The binder covers a highly charged helical face of a Streptococcus type II toxin of the RelE/ParE family, along with a neighboring strand. A small hydrophobic patch lies where helix and strand meet.

The target: MDRYKVELAPEVFEQIQSIKNYITVVLQSLVNADRTVERIFDDLERLELFPERGFDADEKVGVQLSKHVKSRGISISKGSYLAFYTIKEDEKLVYVTHLVSSKSDYASLFKL

The starting antibody Fv: VH: EVQLVESGGGLVKPGGSLKLSCAASGFTFSSYKMSWVRQTPEKRLEWVAMITSQFGITYYPDSVKGRFTISRDNAKNTLYLQMSSLRSEDTAMYYCARFDSDIGFDYWGQGTLVTVSS VL: DIQMTQSPASQSASLGESVTITCLASQTIDNKLAWYQQKPGKSPQLLIYAASSLFDGVPSRFSGSGSGTKFSFKISSLQAEDFVSYYCQQYDSSRLTFGGGTKLEIK

The predicted pose of the binder on its target:
């Protein structure tokens, strides 16, 4: 069974911090913020196995998210977010490029 | 077969330090979360540290945070627990355990005893 | 942190009977609940995960149920080797917590 190294773009770390801050400050729940961040990292780490199982992210968004490779996507944190990633098969590398709220108009962010 | 073998336990005075090791074999060590769990003389089980597989994120309960440091060396298939500022309430059997977010602690070592006493 | 309240702390039963042990979580943990068996002088061993799934090699006389905050663990047709200690544990969060344990004693 092939195992992949999983890496996160800097922007993904920033989004995770932003999610944590929102839940901590606006929703006033440090416990739920910690649990949500933990689930996000856990779900992202699971991409080490069967990363091809993700949906076609370019199709879902309506544009090609990466110029050289097809982007895939998964639902994470009980469906609250979507993560988009690419697979470099020759390096056995999964690179997570985006993390967005599943309820946001994320498709409009990329269609310009 | 999955094997986890702890070492480094012993008798230490309060305020002292001790480093535990756990040798892992029979699985792809770098792909699993690893943890230390202790059992007190009163037979309570207490989680004391977790380290994730890919991102190396560490978690601790408040009772040990700032005093214990979990680390891993994936090239050597070894998990560590650096303990400092030890207290009598840290006396326990310390288990190395493999963790899976879907399953929990699926495999445990046999433990190493840490006794903190004057 | 999520507190796990396990009851009873001890229970007596006879061979062939059934027993039920409960755990209450202080907040929802969905189905992220495990049950462990610990024989004297040995490390804990996983029996049940995801509240109700049998771990590999575990006899079918062990079962679990529940979700959210209330969970049950049942042993049907007690065998002599079953009179040991049992612990529940939540893993919905990396700040893992265990129940206080239940010692099962032969009547």
């Amino acid at each position: 069974m092939d195992r992949y190294k999983v890496e996160l773009a800097p922007e993904v770390f920033e989004q995770i911090q932003s999610i944590k801050n929102y839940i901590t400050v606006v929703l006033q729940s440090l416990v739920n913020a910690d649990r949500t961040v933990e689930r996000i990292f856990d779900d992202l780490e699971r991409l080490e196995l069967f990363p091809e199982r993700g949906f076609d992210a370019d199709e879902k968004v309506g544009v090609q998210l990466s110029k050289h490779v097809k982007s895939r996507g998964i639902s994470i944190s009980k469906g609250s977010y979507l993560a988009f990633y690419t697979i470099k098969e020759d390096e056995k590398l999964v690179y997570v490029t985006h993390l967005v709220s599943s309820k946001s108009d994320y498709a409009s962010l990329f269609k310009l | 077969e999955v094997q986890l073998v702890e070492s480094g336990g012993g008798l230490v005075k309060p305020g002292g330090s001790l480093k535990l090791s756990c040798a892992a074999s029979g699985f792809t060590f770098s792909s699993y979360k690893m943890s230390w769990v202790r059992q007190t003389p009163e037979k309570r089980l207490e989680w004391v540290a977790m380290i994730t597989s890919q991102f190396g994120i560490t978690y601790y309960p408040d009772s040990v945070k700032g005093r214990f440091t979990i680390s891993r060396d994936n090239a050597k298939n070894t998990l560590y627990l650096q303990m400092s500022s030890l207290r009598s309430e840290d006396t326990a059997m310390y288990y190395c355990a493999r963790f899976d977010s879907d399953i929990g602690f699926d495999y445990w070592g046999q433990g190493t005893l840490v006794t903190v006493s004057s | 942190d999520i507190q796990m309240t396990q009851s009873p702390a001890s229970q007596s039963a006879s061979l062939g009977e059934s027993v039920t042990i409960t755990c209450l979580a202080s907040q929802t943990i969905d189905n992220k609940l495990a049950w462990y068996q610990q024989k004297p002088g040995k490390s804990p061993q996983l029996l049940i995960y995801a509240a109700s799934s049998l771990f590999d090699g575990v006899p079918s006389r062990f079962s679990g149920s529940g979700s959210g905050t209330k969970f049950s663990f049942k042993i049907s047709s007690l065998q002599a080797e079953d009179f040991v200690s049992y612990y529940c544990q939540q893993y919905d969060s990396s700040r893992l917590t265990f129940g206080g344990g239940t010692k099962l004693e032969i009547k």

Numbering runs sequentially along each chain. Binder residues are marked VH or VL, and unmarked residues are the target's. All structures and changes in binding here are predictions rather than measurements.

## Lysine at VH 55

VH F55K replaces a ring that rests against V6, L8, F41, L44 and E45. Against the target, this form is predicted to perform far worse than the starting design. The complex has no reliable pose, probably because a charged, flexible lysine is a poor filling for a hydrophobic patch.

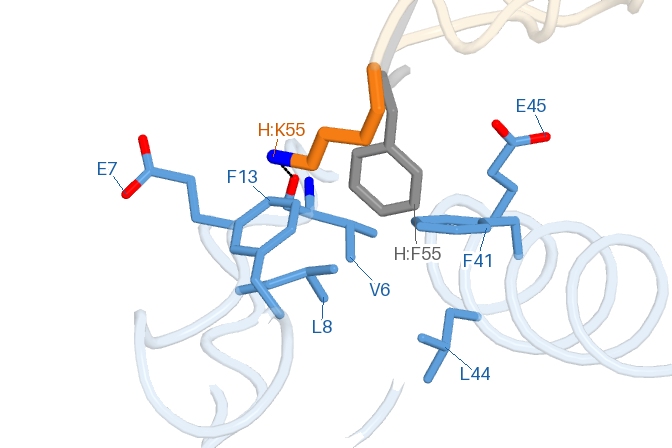
VH F55K near V6, L8, F41 and L44, with the old side chain gray, the new one orange and target residues blue. In every panel, a dashed line is a polar contact in that particular model; the discussion ignores those that don't recur across predictions.

## VH 32, 53 and 59

VH Y32D, S53G and Y59H alter peripheral residues: the first has no steady contact, the second grazes E45 and E48, and the third grazes E38 and F41. The variant is thought to leave the binder far less able to bind. No dependable pose emerges, and such light contacts don't explain why.

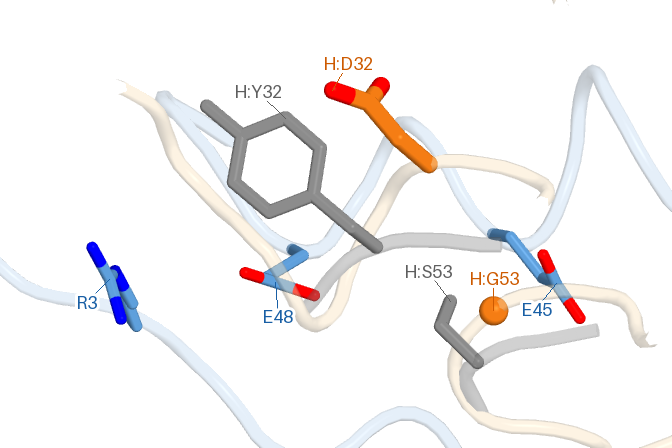
VH S53G and Y32D with R3, E45 and E48.

## VH 28 and 52, VL 92

VH T28V, VH T52Y and VL D92H change residues that respectively lean on R3, hydrogen-bond to E45 and form a salt bridge with R35. Together they are predicted to reduce affinity sharply. The pose is uncertain. Lost polar partners or crowding by tyrosine could be responsible.

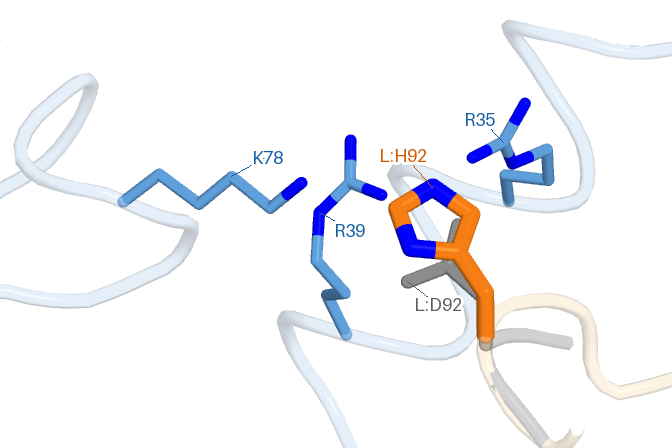
VL D92H, overlaid on the earlier design's pose, with R35, R39 and K78.

## VH 101, VL 27 and 92

VH S101Y replaces a hydrogen-bond partner of D42, VL Q27L a residue brushing R35, and VL D92M the acid paired with R35. These changes are expected to lower affinity. The binder cannot be placed with confidence, though the lost charge at VL 92 is again a suspect.

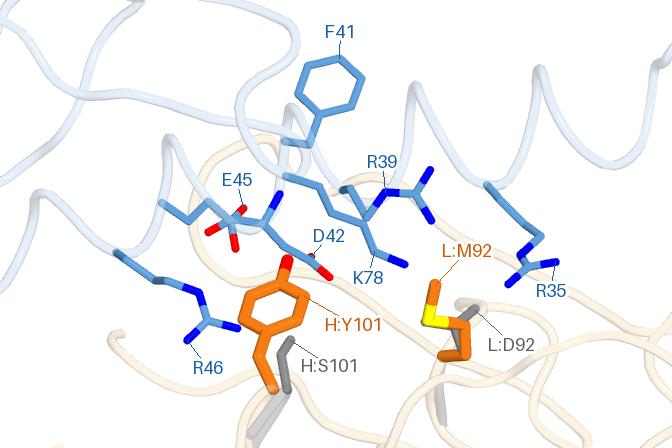
VH S101Y and VL D92M, overlaid on the earlier design's pose, with R35, D42, R46 and K78.

## Leucine at VH 57

VH I57L reshapes a side chain lying against F41. Should it be adopted, the target is predicted to be held more tightly, so it is carried forward. Leucine keeps that contact, while VH S31 stops leaning on R3. Branching farther from the backbone may fit the ring better, though the contacts show no clear gain.

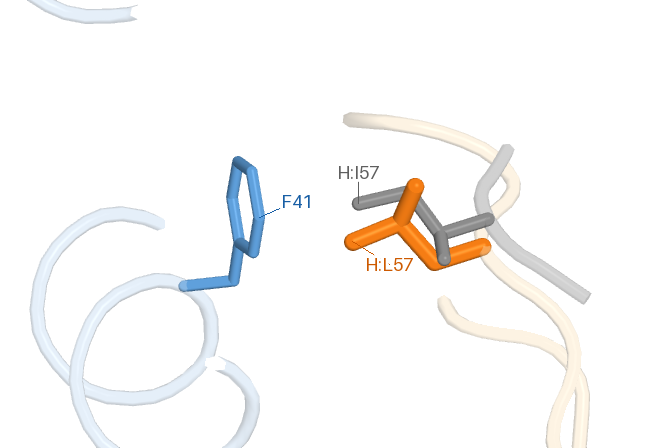
VH I57L beside F41.

## Tryptophan at VL 92

VL D92W replaces an aspartate now bridging R35 and K78. Once it is in the sequence, computed affinity is far lower, with no trustworthy pose. Histidine, methionine and now tryptophan alone have all fared poorly here, suggesting that this basic region needs an acidic partner.

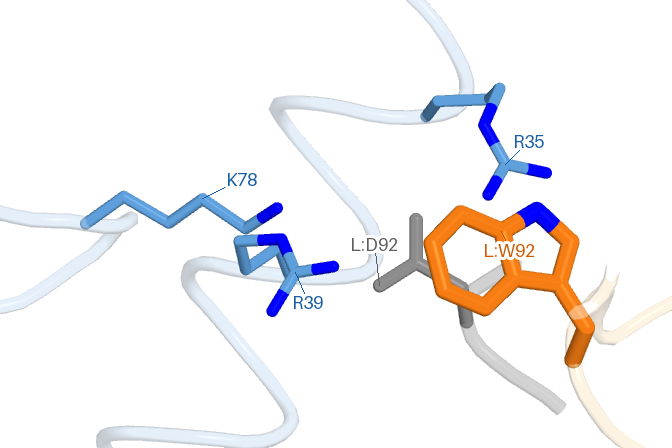
VL D92W with R35, R39 and K78.

## VH 31, 54 and 100

This variant combines VH S31D, Q54S and D100E. The old serine hydrogen-bonds to R3 and E48, the glutamine to E48, E45 and the backbone of Y4 and V6, and the aspartate has no steady partner. The new form is predicted to outperform the best design so far, and all three changes stay.

VH E100 reaches R3 for a salt bridge, plausibly through its extra length, and VH D31 also lies against R3. VH S54 keeps hydrogen bonds to V6, E45 and E48. VH K33 gains a bridge to E45, while VL contacts with R35 and E38 loosen. Acids gathering around R3 may help, but the credit can't be divided.

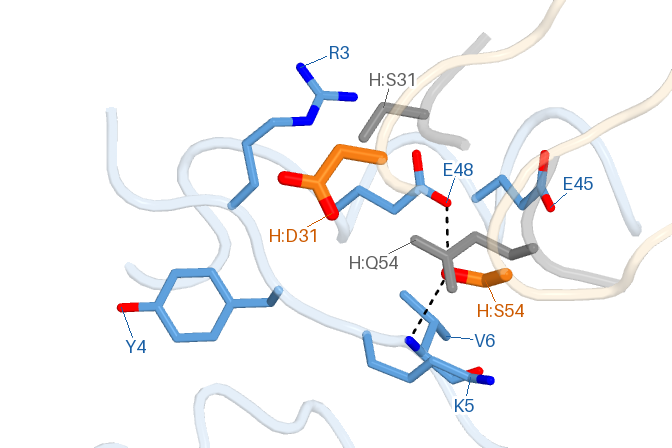
VH Q54S and S31D with R3, V6, E45 and E48.

## VH 53 and 56

VH S53T alters a serine now hydrogen-bonded to E48, and VH G56N a glycine with no steady contact. The pair is thought to leave the binder better able to bind, and both are kept. Threonine retains the E48 bond and adds one from its backbone to E45, which the asparagine just grazes. A steadier loop may outweigh the contacts lost by VH K33 and VL S94.

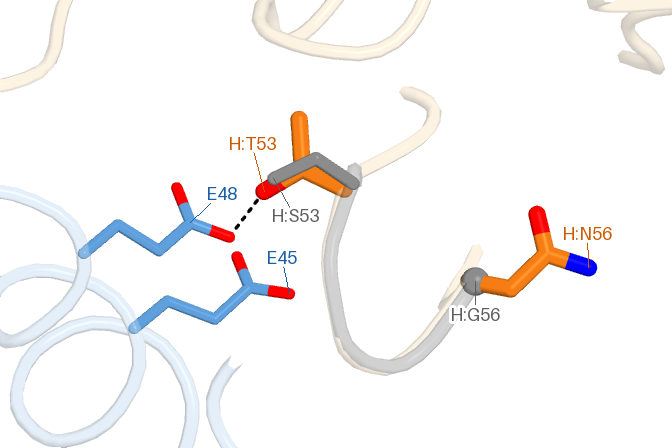
VH S53T and G56N with E45 and E48.

## VH 59 and 101, VL 29

VH Y59V, VH S101R and VL I29V come together. The tyrosine rests on E38, the serine now only brushes D42 and R46, and the isoleucine has no steady contact. The combination is predicted to be strongly affinity-reducing.

VH V59 still meets E38, and VH R101 bridges to D42 but sits near the like charge of R46. VL D92 loses a backbone hydrogen bond to R39, so VL I29V might disturb its loop's support.

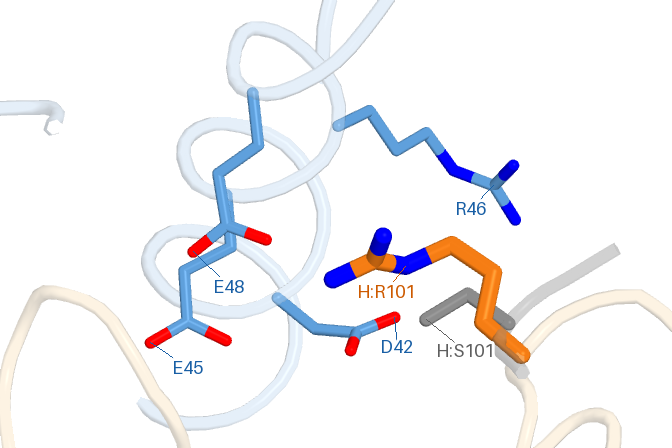
VH S101R with D42, E45 and R46.

## VH 59 and 101, VL 93 and 94

VH Y59V and S101R return, joined by VL S93E and S94L. The old VL serines make only glancing contacts, the first with R39 and the second with E38 and D42. This set is expected to raise affinity, and all four changes are carried forward.

VL E93 forms a salt bridge with R35, and VL L94 settles against D42, as does VH R101. VH L57 reaches E38, and framework VH K65 pairs with D34. Since the VH changes match the previous variant's, the difference lies in VL: adding this pair, leaving out I29V, or both.

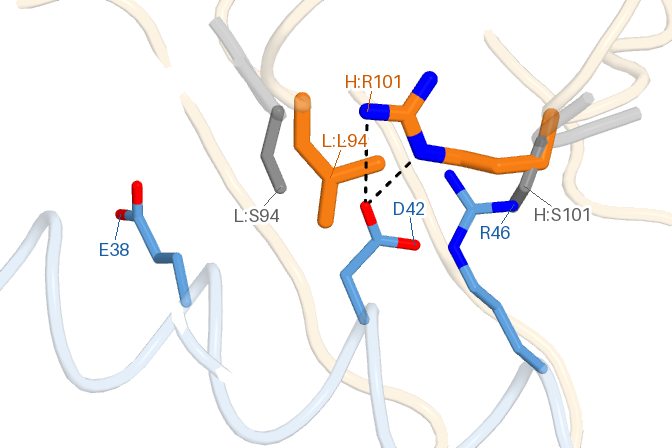
VH S101R and VL S94L with E38, D42 and R46.

## VH 33, 59 and 101, VL 95

The changes are VH K33R, V59Y and R101H, plus VL R95P. The old residues respectively bridge to E45, rest on E38, bridge to D42 and bridge to E38. With these adopted, the modelled hold on the target is weaker.

VH R33 pairs with both D42 and E45, but VH H101 offers D42 only a hydrogen bond, and VL P95 loses touch with the target. The D34 bridge also goes. Lost charge pairs probably outweigh the new one.

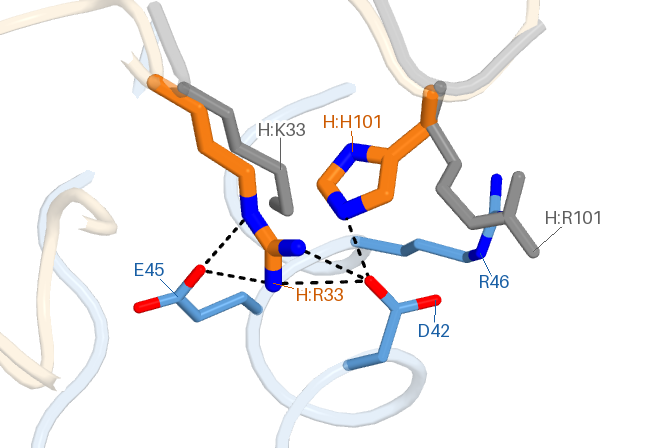
VH R101H and K33R with D42, E45 and R46.

## VH 32, 55 and 101, VL 95

VH Y32F, F55W and R101S accompany VL R95L. The tyrosine grazes R3, the phenylalanine fills the hydrophobic patch, and the arginines pair with D42 and E38. With these in place, predicted affinity is much lower and the pose is unresolved. Tryptophan may be too large for the patch, but removing two salt bridges could also explain it.

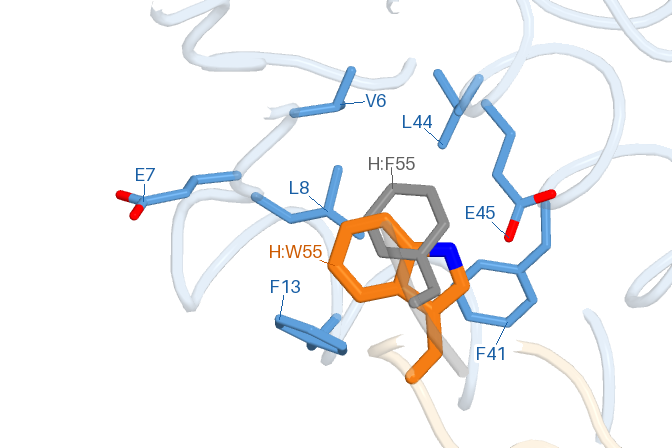
VH F55W with V6, L8, F41 and L44.

## VH 31 and 101, VL 93

VH D31T, VH R101L and VL E93D alter residues now forming salt bridges with R3, D42 and R35, respectively. This form is computed to perform worse than the best design so far. Threonine and leucine still touch R3 and R46 but cannot pair charges, a likely cost. The shorter VL D93 switches to R39, and bridges to E45 and D34 disappear elsewhere.

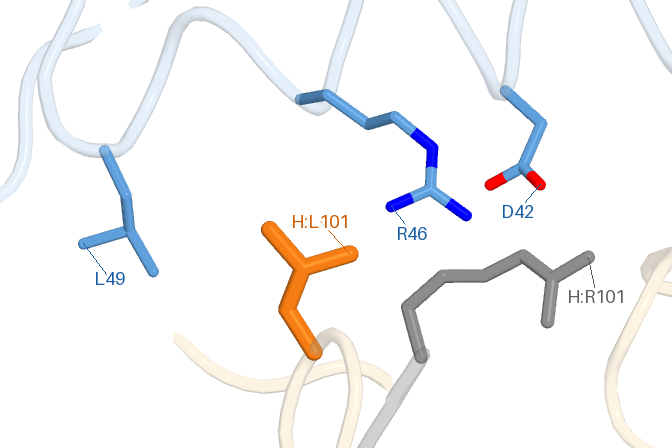
VH R101L with D42 and R46.

## VH 31 and 52, VL 94

VH D31W, VH T52H and VL L94N replace the acid paired with R3, a hydroxyl bonded to E45 and a leucine against D42. The variant is thought to be less able to bind.

Histidine hydrogen-bonds to D42 and E45, and asparagine stays against D42. However, tryptophan gives up the R3 salt bridge, and VH S54 loses K5 and V6. The larger histidine may push its loop off the strand.

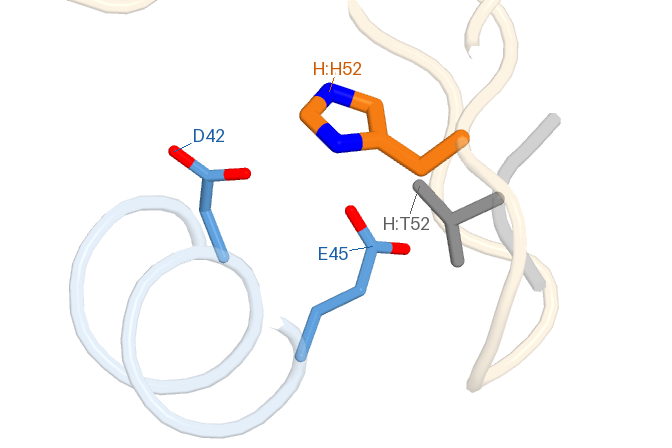
VH T52H with D42 and E45.

## VH 32, 54, 57 and 102

Here the changes are VH Y32L, S54G, L57F and D102F. The old residues respectively graze R3, grip the strand along with E45 and E48, rest on E38 and F41, and bridge to R46. The set is predicted to reduce affinity.

VH F57 extends to V37, but glycine keeps only a backbone bond to E48, and VH L32 and F102 have no steady contacts. VL D92 also loses R39. The extra packing apparently cannot repay these polar losses.

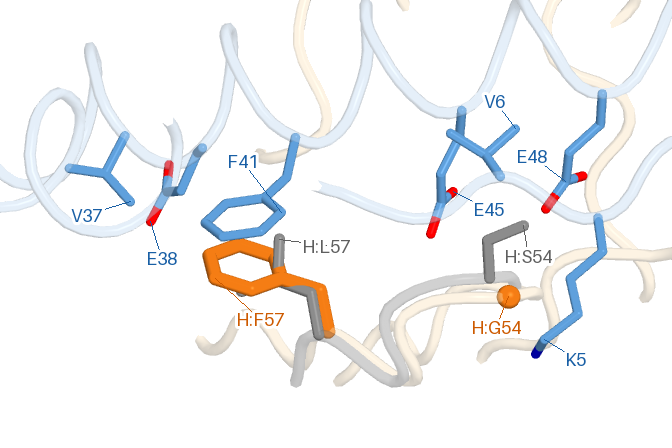
VH S54G and L57F with V6, V37, F41, E45 and E48.

## What the target wants

The best design overall carries VH S31D, S53T, Q54S, G56N, I57L, Y59V, D100E and S101R, with VL S93E and S94L. It is predicted to bind far better than the start, with a confidently modelled interface.

Its sequence: VH: EVQLVESGGGLVKPGGSLKLSCAASGFTFSDYKMSWVRQTPEKRLEWVAMITTSFNLTVYPDSVKGRFTISRDNAKNTLYLQMSSLRSEDTAMYYCARFERDIGFDYWGQGTLVTVSS VL: DIQMTQSPASQSASLGESVTITCLASQTIDNKLAWYQQKPGKSPQLLIYAASSLFDGVPSRFSGSGSGTKFSFKISSLQAEDFVSYYCQQYDELRLTFGGGTKLEIK

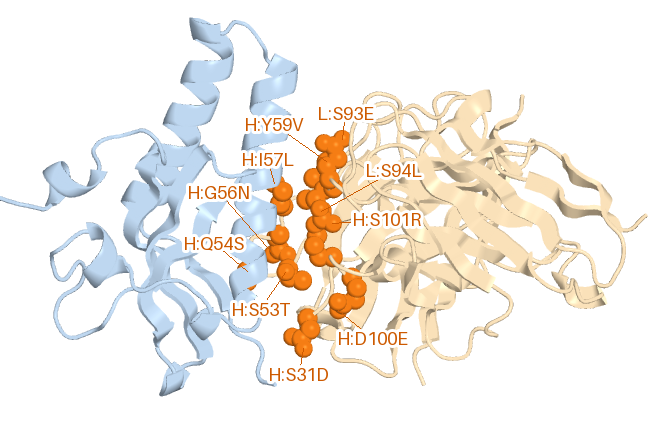
The final complex, with the target pale blue, the binder pale orange and side chains that differ from the start as orange spheres.

The predictions favor a hydrophobic center: phenylalanine at VH 55 against V6, L8, F41 and L44, with leucine at VH 57 on F41. Beside it, they favor small hydroxyl side chains at VH 52 to 54, bonding to E45, E48 and the V6 backbone.

Around that center, the favored design matches charges. Acids at VH 31 and 100 meet R3, VH 102 meets R46, and VL 92 and 93 meet R35, R39 and K78. Bases at VH 33, VH 101 and VL 95 answer E45, D42 and E38.

The clearest things to avoid, each tested alone, are lysine at VH 55 and tryptophan in place of the acid at VL 92. Evidence from combined changes also argues against bulk at VH 52 and against trading salt bridges for uncharged packing.